# Designing a minibinder for an Actinomycetes helix-turn-helix protein

The target is a helix-turn-helix domain-containing protein from Actinomycetes.

Target sequence: MTSRQRPSAARPLSLAPSQAAPPALPQRYLSPEDVAALFGVPLETVYQWRRKRTGPPGFRVGRHLRYDPNAVAQWVADQTGEAA

Starting binder: SSEAIDNFLNLVESFINSQEPLPVPPEFVERIATTMIRALANARGRTPRQRRRARRLRRALRRLLRRIRRQRRQ

Computed backbone of the complex, before any changes:
Amino acid sequence: MTSRQRPSAARPLSLAPSQAAPPALPQRYLSPEDVAALFGVPLETVYQWRRKRTGPPGFRVGRHLRYDPNAVAQWVADQTGEAA
Amino acid sequence: SSEAIDNFLNLVESFINSQEPLPVPPEFVERIATTMIRALANARGRTPRQRRRARRLRRALRRLLRRIRRQRRQ
């Protein structure tokens, strides 16, 4: 009787978030969690911004909400320069 | 909102002053900072308060970029 282990050795995985898209998309986008951390707010606040259209613009890759770092940066600049 | 921008500015200044790790991968921060500096130069504030905030943020972002580059050289 031969004891068989799993077919492949366990390796740390580096998941690339761009599997739904062709090579034209950037390697990584920000997640809602990344945006929350970047701005020092709870994740719930980021989703509230999405609903109210008061935060940085996001887009979907499949079912996942993602943020282009350049769009986030532009949003910050616009907020800093606009009067209330 | 204004609160989010203030929080971001405070996080940047805290990183510069305290050397705590950034809450996001440094390559994202570098890309964001570079784009922000460019965008802020093009979209100046209309009030003195907005102009002061834009100047403060650009200054902080340039300091952040210098810090990140030094750390990556190590």
């Amino acid at each position: 009787m031969t004891s068989r282990q799993r077919p492949s050795a366990a390796r740390p995985l580096s998941l690339a978030p761009s599997q739904a898209a062709p090579p034209a998309l950037p390697q990584r986008y920000l997640s809602p969690e990344d945006v929350a951390a970047l701005f020092g707010v709870p994740l719930e606040t980021v989703y509230q911004w999405r609903r109210k259209r008061t935060g940085p613009p996001g887009f979907r890759v499949g079912r996942h909400l993602r943020y282009d770092p350049n769009a986030v940066a532009q949003w910050v600049a616009d907020q800093t320069g606009e009067a209330a | 909102s204004s609160e989010a921008i203030d929080n971001f500015l405070n996080l940047v200044e805290s990183f510069i002053n305290s050397q705590e790790p950034l809450p996001v991968p440094p390559e994202f921060v570098e890309r964001i900072a570079t784009t922000m500096i460019r965008a802020l130069a093009n979209a100046r504030g209309r009030t003195p308060r907005q102009r002061r905030r834009a100047r403060r943020l650009r200054r902080a972002l340039r300091r952040l970029l210098r810090r990140i580059r030094r750390q990556r050289r190590q």

All structures and binding effects described here are computed predictions, not measurements.

## The contacts of binder helices 1 and 2

Q: Binder F8, in helix 1, rests against target L38 and F39. What does F8->Y do?

A: It is predicted to weaken binding, so the starting design remains the incumbent, the best so far. The mutant cannot be placed reliably; perhaps this nonpolar patch accommodates a hydroxyl poorly.

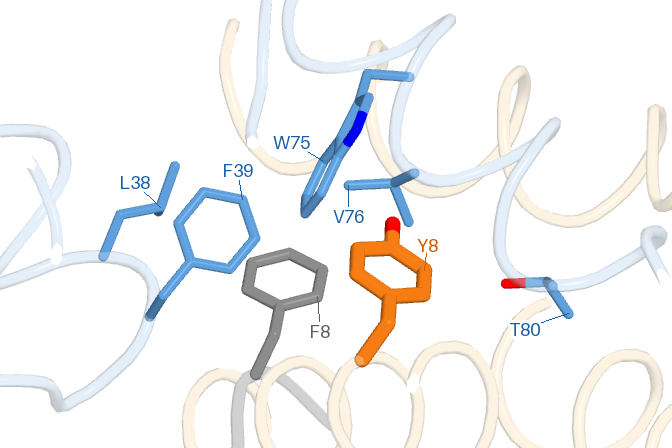
F8->Y overlaid on the earlier pose, with the old side chain gray, the new one orange, and target L38, F39, W75, V76 and T80 blue. Throughout, dashed lines are the polar contacts of just the one model drawn; the text follows the consensus of the predictions, so the two can differ.

Q: Binder I5 (helix 1) touches target W75, V76 and Q79, while binder L40 (helix 2) touches target A77 and T80. What follows from I5->W with L40->S?

A: The mutant ranks far lower, and its placement is uncertain. Tryptophan may crowd its site, or serine may give up nonpolar packing; the pair cannot separate these explanations.

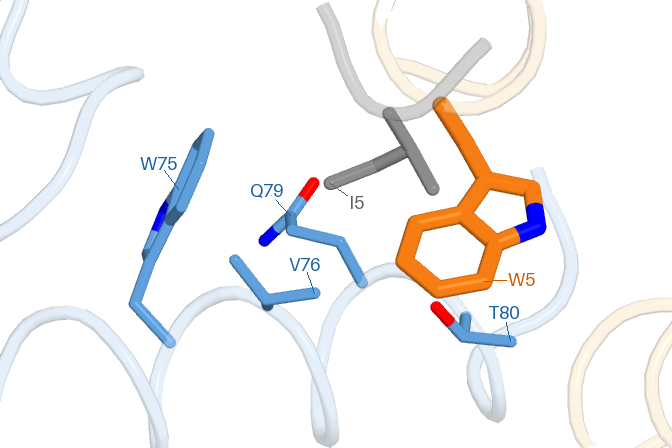
I5->W overlaid on the earlier pose, beside target W75, V76, Q79 and T80.

## Along binder helices 2 and 3

Q: Binder R38 (helix 2) has no lasting target contact, and L57 (helix 3) grazes target V76 and T80. How does R38->K with L57->F fare?

A: The pair is predicted to be tolerated, without displacing the incumbent. Binder F57 settles against target V76 and T80, and binder F28 reaches target Q27. Added contact need not mean improvement.

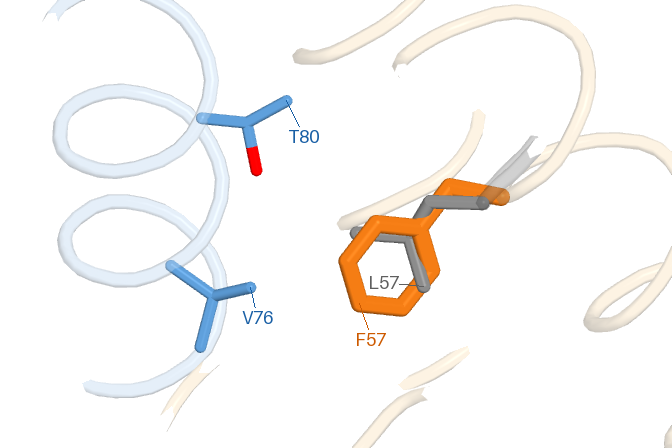
L57->F beside target V76 and T80.

Q: Binder R31 (helix 2) brushes target R28, P69 and N70; binder R73 (helix 3) has no regular partner. What about R31->Q with R73->A?

A: The predicted effect is positive, and both replacements carry forward. Binder Q31 lies against target P69, while binder A73 stays uninvolved. Shedding positive charge near target R28 might help, but neither replacement is tested alone.

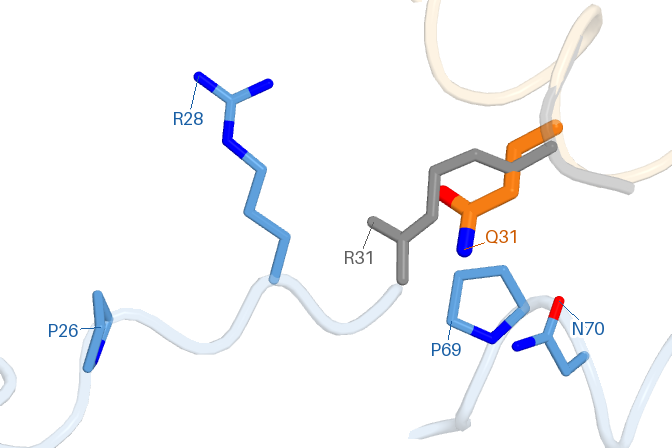
R31->Q with target P26, R28, P69 and N70.

Q: Binder M36, in helix 2, meets target A73 and V76. Does M36->L matter?

A: It is expected to enhance affinity greatly, and this mutant becomes the incumbent. Leucine keeps both partners and adds target A77. Its branched, less flexible side chain probably fits these small nonpolar residues more snugly.

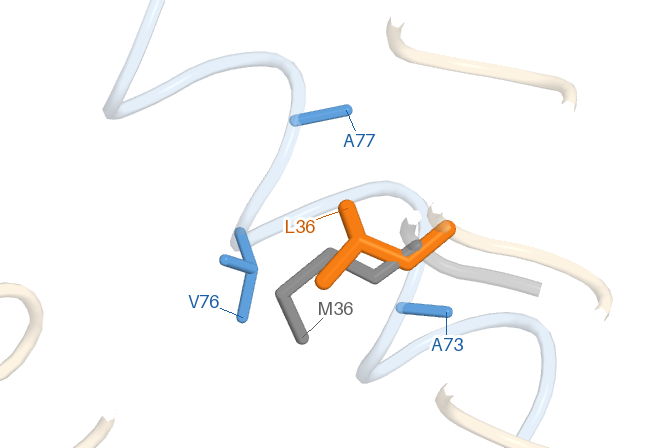
M36->L against target A73, V76 and A77.

## Around target L30, L38 and F39

Q: Binder A4 (helix 1) touches target F39 and W49; binder F28 (helix 2) covers target R28, Y29, L30 and P69. What happens with A4->L and F28->T?

A: The mutant ranks lower. Binder L4 trades target F39 for W75, binder T28 retains only target L30 and P69, and binder N7 loses its hydrogen bond to the target G40 backbone. Either the added bulk or the missing ring could be responsible.

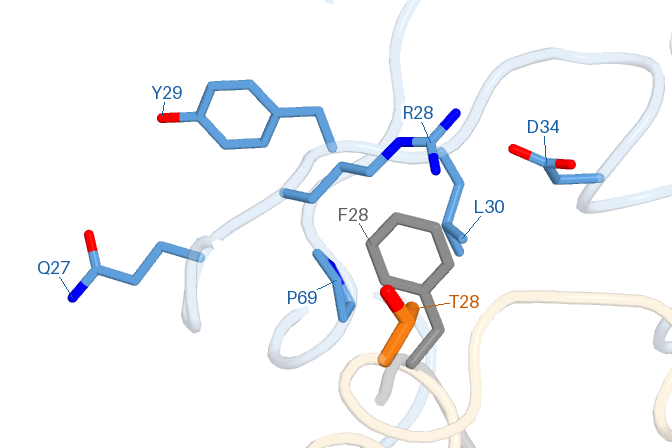
F28->T near target R28, Y29, L30 and P69.

Q: Binder V24, in a loop, nestles against target D34, A37 and L38. What does the similarly sized replacement V24->T do?

A: It is predicted to be severely damaging. Threonine keeps only target D34, suggesting that in this model its hydroxyl sits poorly against the nonpolar neighbors.

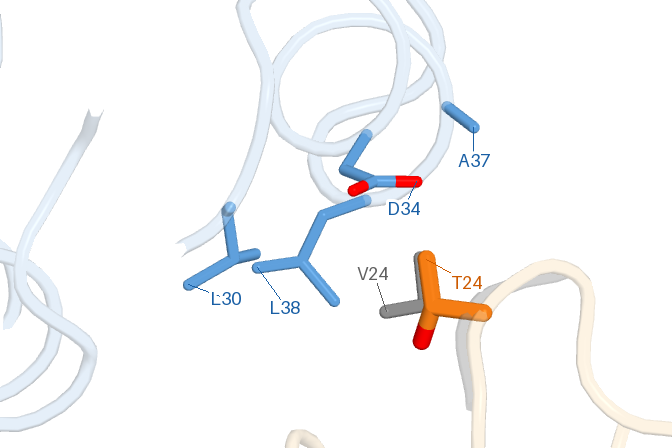
V24->T with target L30, D34, A37 and L38.

Q: Binder F8 now contacts target L38, F39 and V76. How does F8->M compare?

A: It is expected to reduce affinity. Methionine touches the same residues, but binder N7 loses its hydrogen bonds to the backbone of target F39 and G40. The rigid ring may help position helix 1.

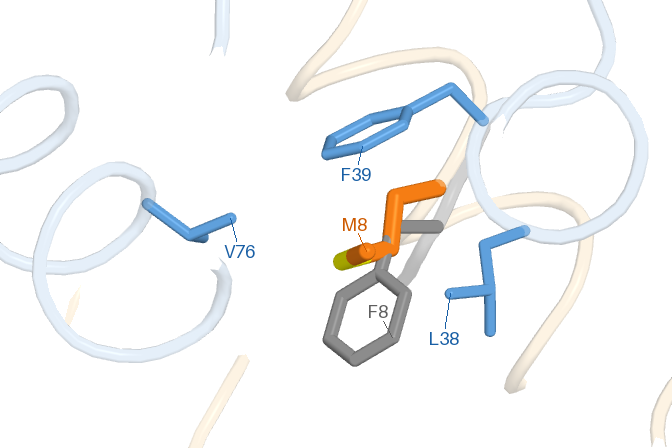
F8->M against target L38, F39 and V76.

Q: Binder V24 and F28 together span target residues including Y29, L30, D34 and L38. What if V24->T and F28->T are combined?

A: The predicted effect is strongly negative. Binder T24 holds only target D34, and binder T28 only target L30. Lost nonpolar packing is the likely cost.

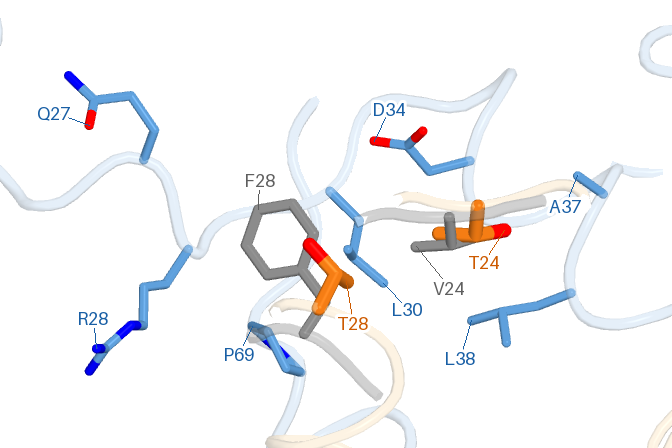
F28->T and V24->T near target R28, L30, D34, L38 and P69.

Q: Binder I32, a helical turn from F28, shares target P69 with it and also touches target A73. What comes of F28->Q with I32->G?

A: This mutant ranks far lower, and no dependable bound arrangement emerges. Both replacements remove nonpolar surface, and glycine may also loosen helix 2.

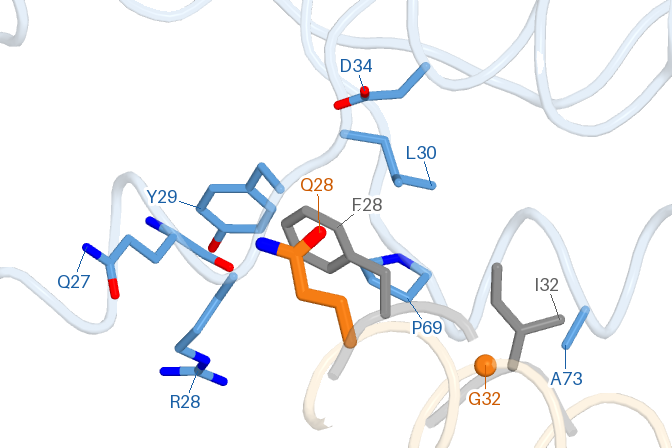
F28->Q and I32->G overlaid on the earlier pose, near target Y29, L30, P69 and A73.

Q: Binder F28 bridges target R28, Y29 and L30 to P69, while binder A54 (helix 3) lacks a consistent contact. What about F28->W with A54->Q?

A: The pair is predicted to weaken binding sharply. Binder W28 gains target Q27 but leaves P69, and binder Q54 skims target A77, T80 and G81. Binder L40 and R53 both lose target T80, so the disturbance could originate at either site.

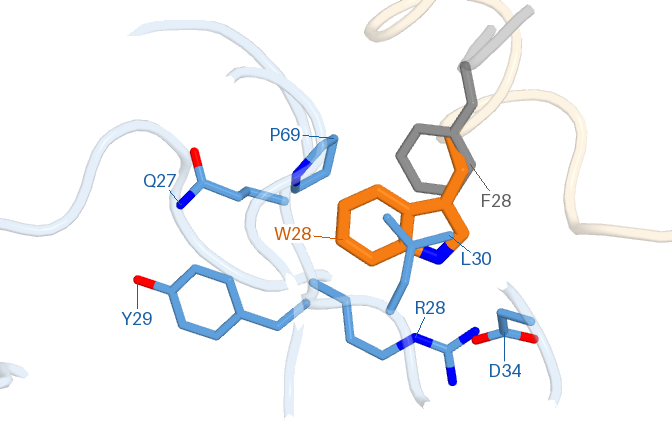
F28->W near target Q27, R28, Y29, L30 and P69.

## The interface edges: binder helix 3 and the loop

Q: Binder I68, late in helix 3, makes no persistent contact with the target. Does I68->L change anything?

A: It is predicted to be advantageous and joins the incumbent. Binder L68 also stays off the target, though binder N7 and L11 gain packing against target F39 and L38, respectively. The contacts do not show how this distant replacement acts.

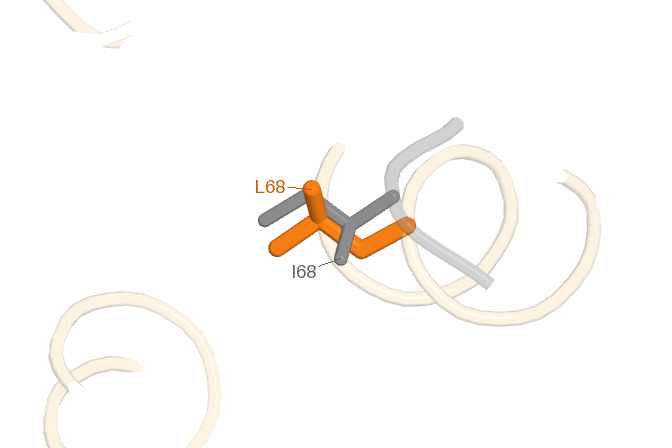
I68->L, with no target residue near enough to draw.

Q: In this incumbent, binder V24 touches target D34 and L38. What does V24->T do here?

A: The predicted effect is roughly neutral, and valine stays. Threonine keeps both partners, while binder F28 loses target P69. The earlier penalty apparently depends on the surrounding design or its modelled pose, so polarity alone cannot explain it.

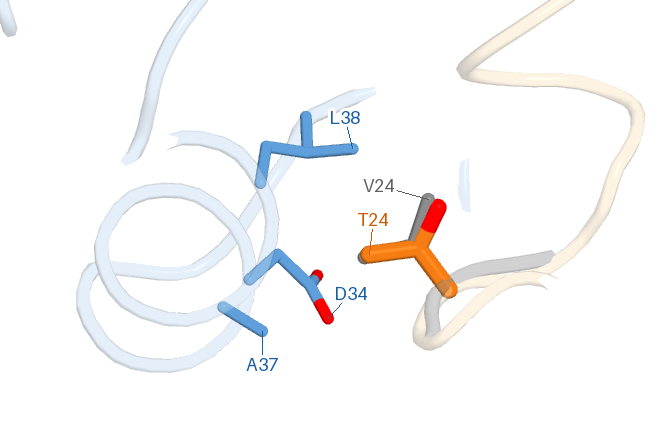
V24->T beside target D34, A37 and L38.

Q: Binder Q50, in helix 3, lies against target G81. How does Q50->L fare?

A: It ranks about level and is not kept. Leucine touches target A83 instead, near the chain's end, where packing may matter little.

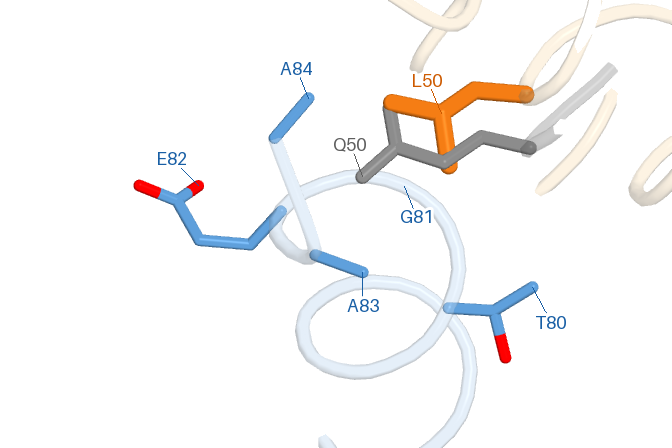
Q50->L beside target T80, G81, E82, A83 and A84.

## Around target V76

Q: Binder L36 sits on target A73, V76 and A77. What follows from L36->M?

A: The reversal is predicted to weaken binding. Contact with target A77 disappears, supporting the idea that leucine's shape fits this helix better.

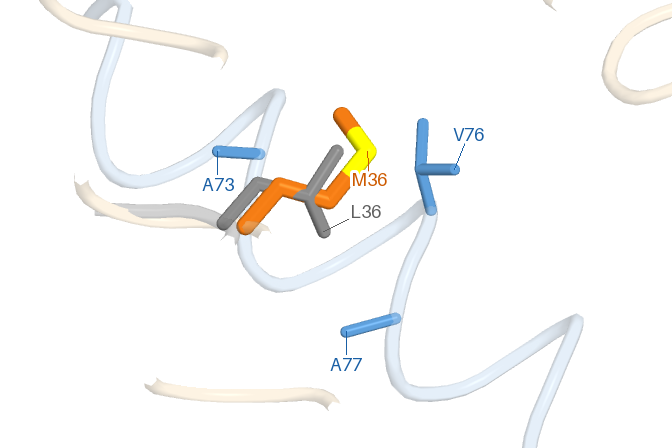
L36->M against target A73, V76 and A77.

Q: Binder F8 still meets target L38, F39 and V76. What does F8->E do?

A: The mutant ranks lower, and the binder shifts. Glutamate touches target V76 and Q79, binder A4 loses target F39 and W49, and binder L11 reaches target W49 and W75. The shift plausibly avoids burying a charge in the nonpolar patch.

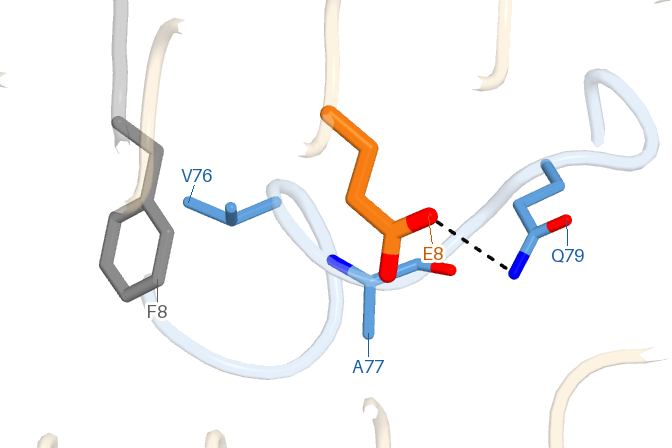
F8->E near target V76, A77 and Q79, with the old binder overlaid on the new pose.

## The whole interface

The best design carries R31->Q, M36->L, I68->L and R73->A. It ranks far higher than the start, and its interface is predicted with confidence.

Final binder: SSEAIDNFLNLVESFINSQEPLPVPPEFVEQIATTLIRALANARGRTPRQRRRARRLRRALRRLLRRLRRQRAQ

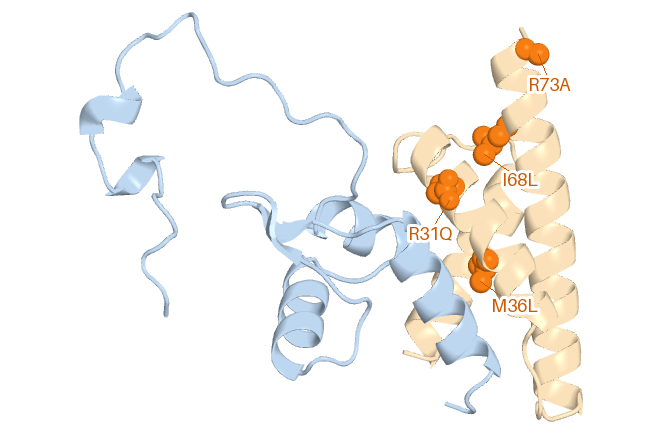
The final complex, with the target pale blue, the binder pale orange, and side chains that differ from the start as orange spheres.

The predictions favor closely fitted nonpolar side chains. The clearest cases are leucine at binder position 36, against target A73, V76 and A77, and phenylalanine at binder position 8, against target L38, F39 and V76. They disfavor methionine at either position, and tyrosine or glutamate at 8.

They also favor keeping the binder's small A4, aromatic F28 and aliphatic I5, I32 and L40, although these are replaced only in pairs. Valine is the safer choice at binder position 24, where threonine ranges from neutral to severely damaging in the models. Around this core, binder N7 forms hydrogen bonds to the backbone of target F39 and G40, and binder Q31 and T35 to target N70.

In binder helix 3, L68 is favored for unclear reasons, while extra nonpolar bulk at 50 or 57 shows no predicted gain. Overall, the predictions favor preserving the core's fit and avoiding added polarity or large changes of size within it.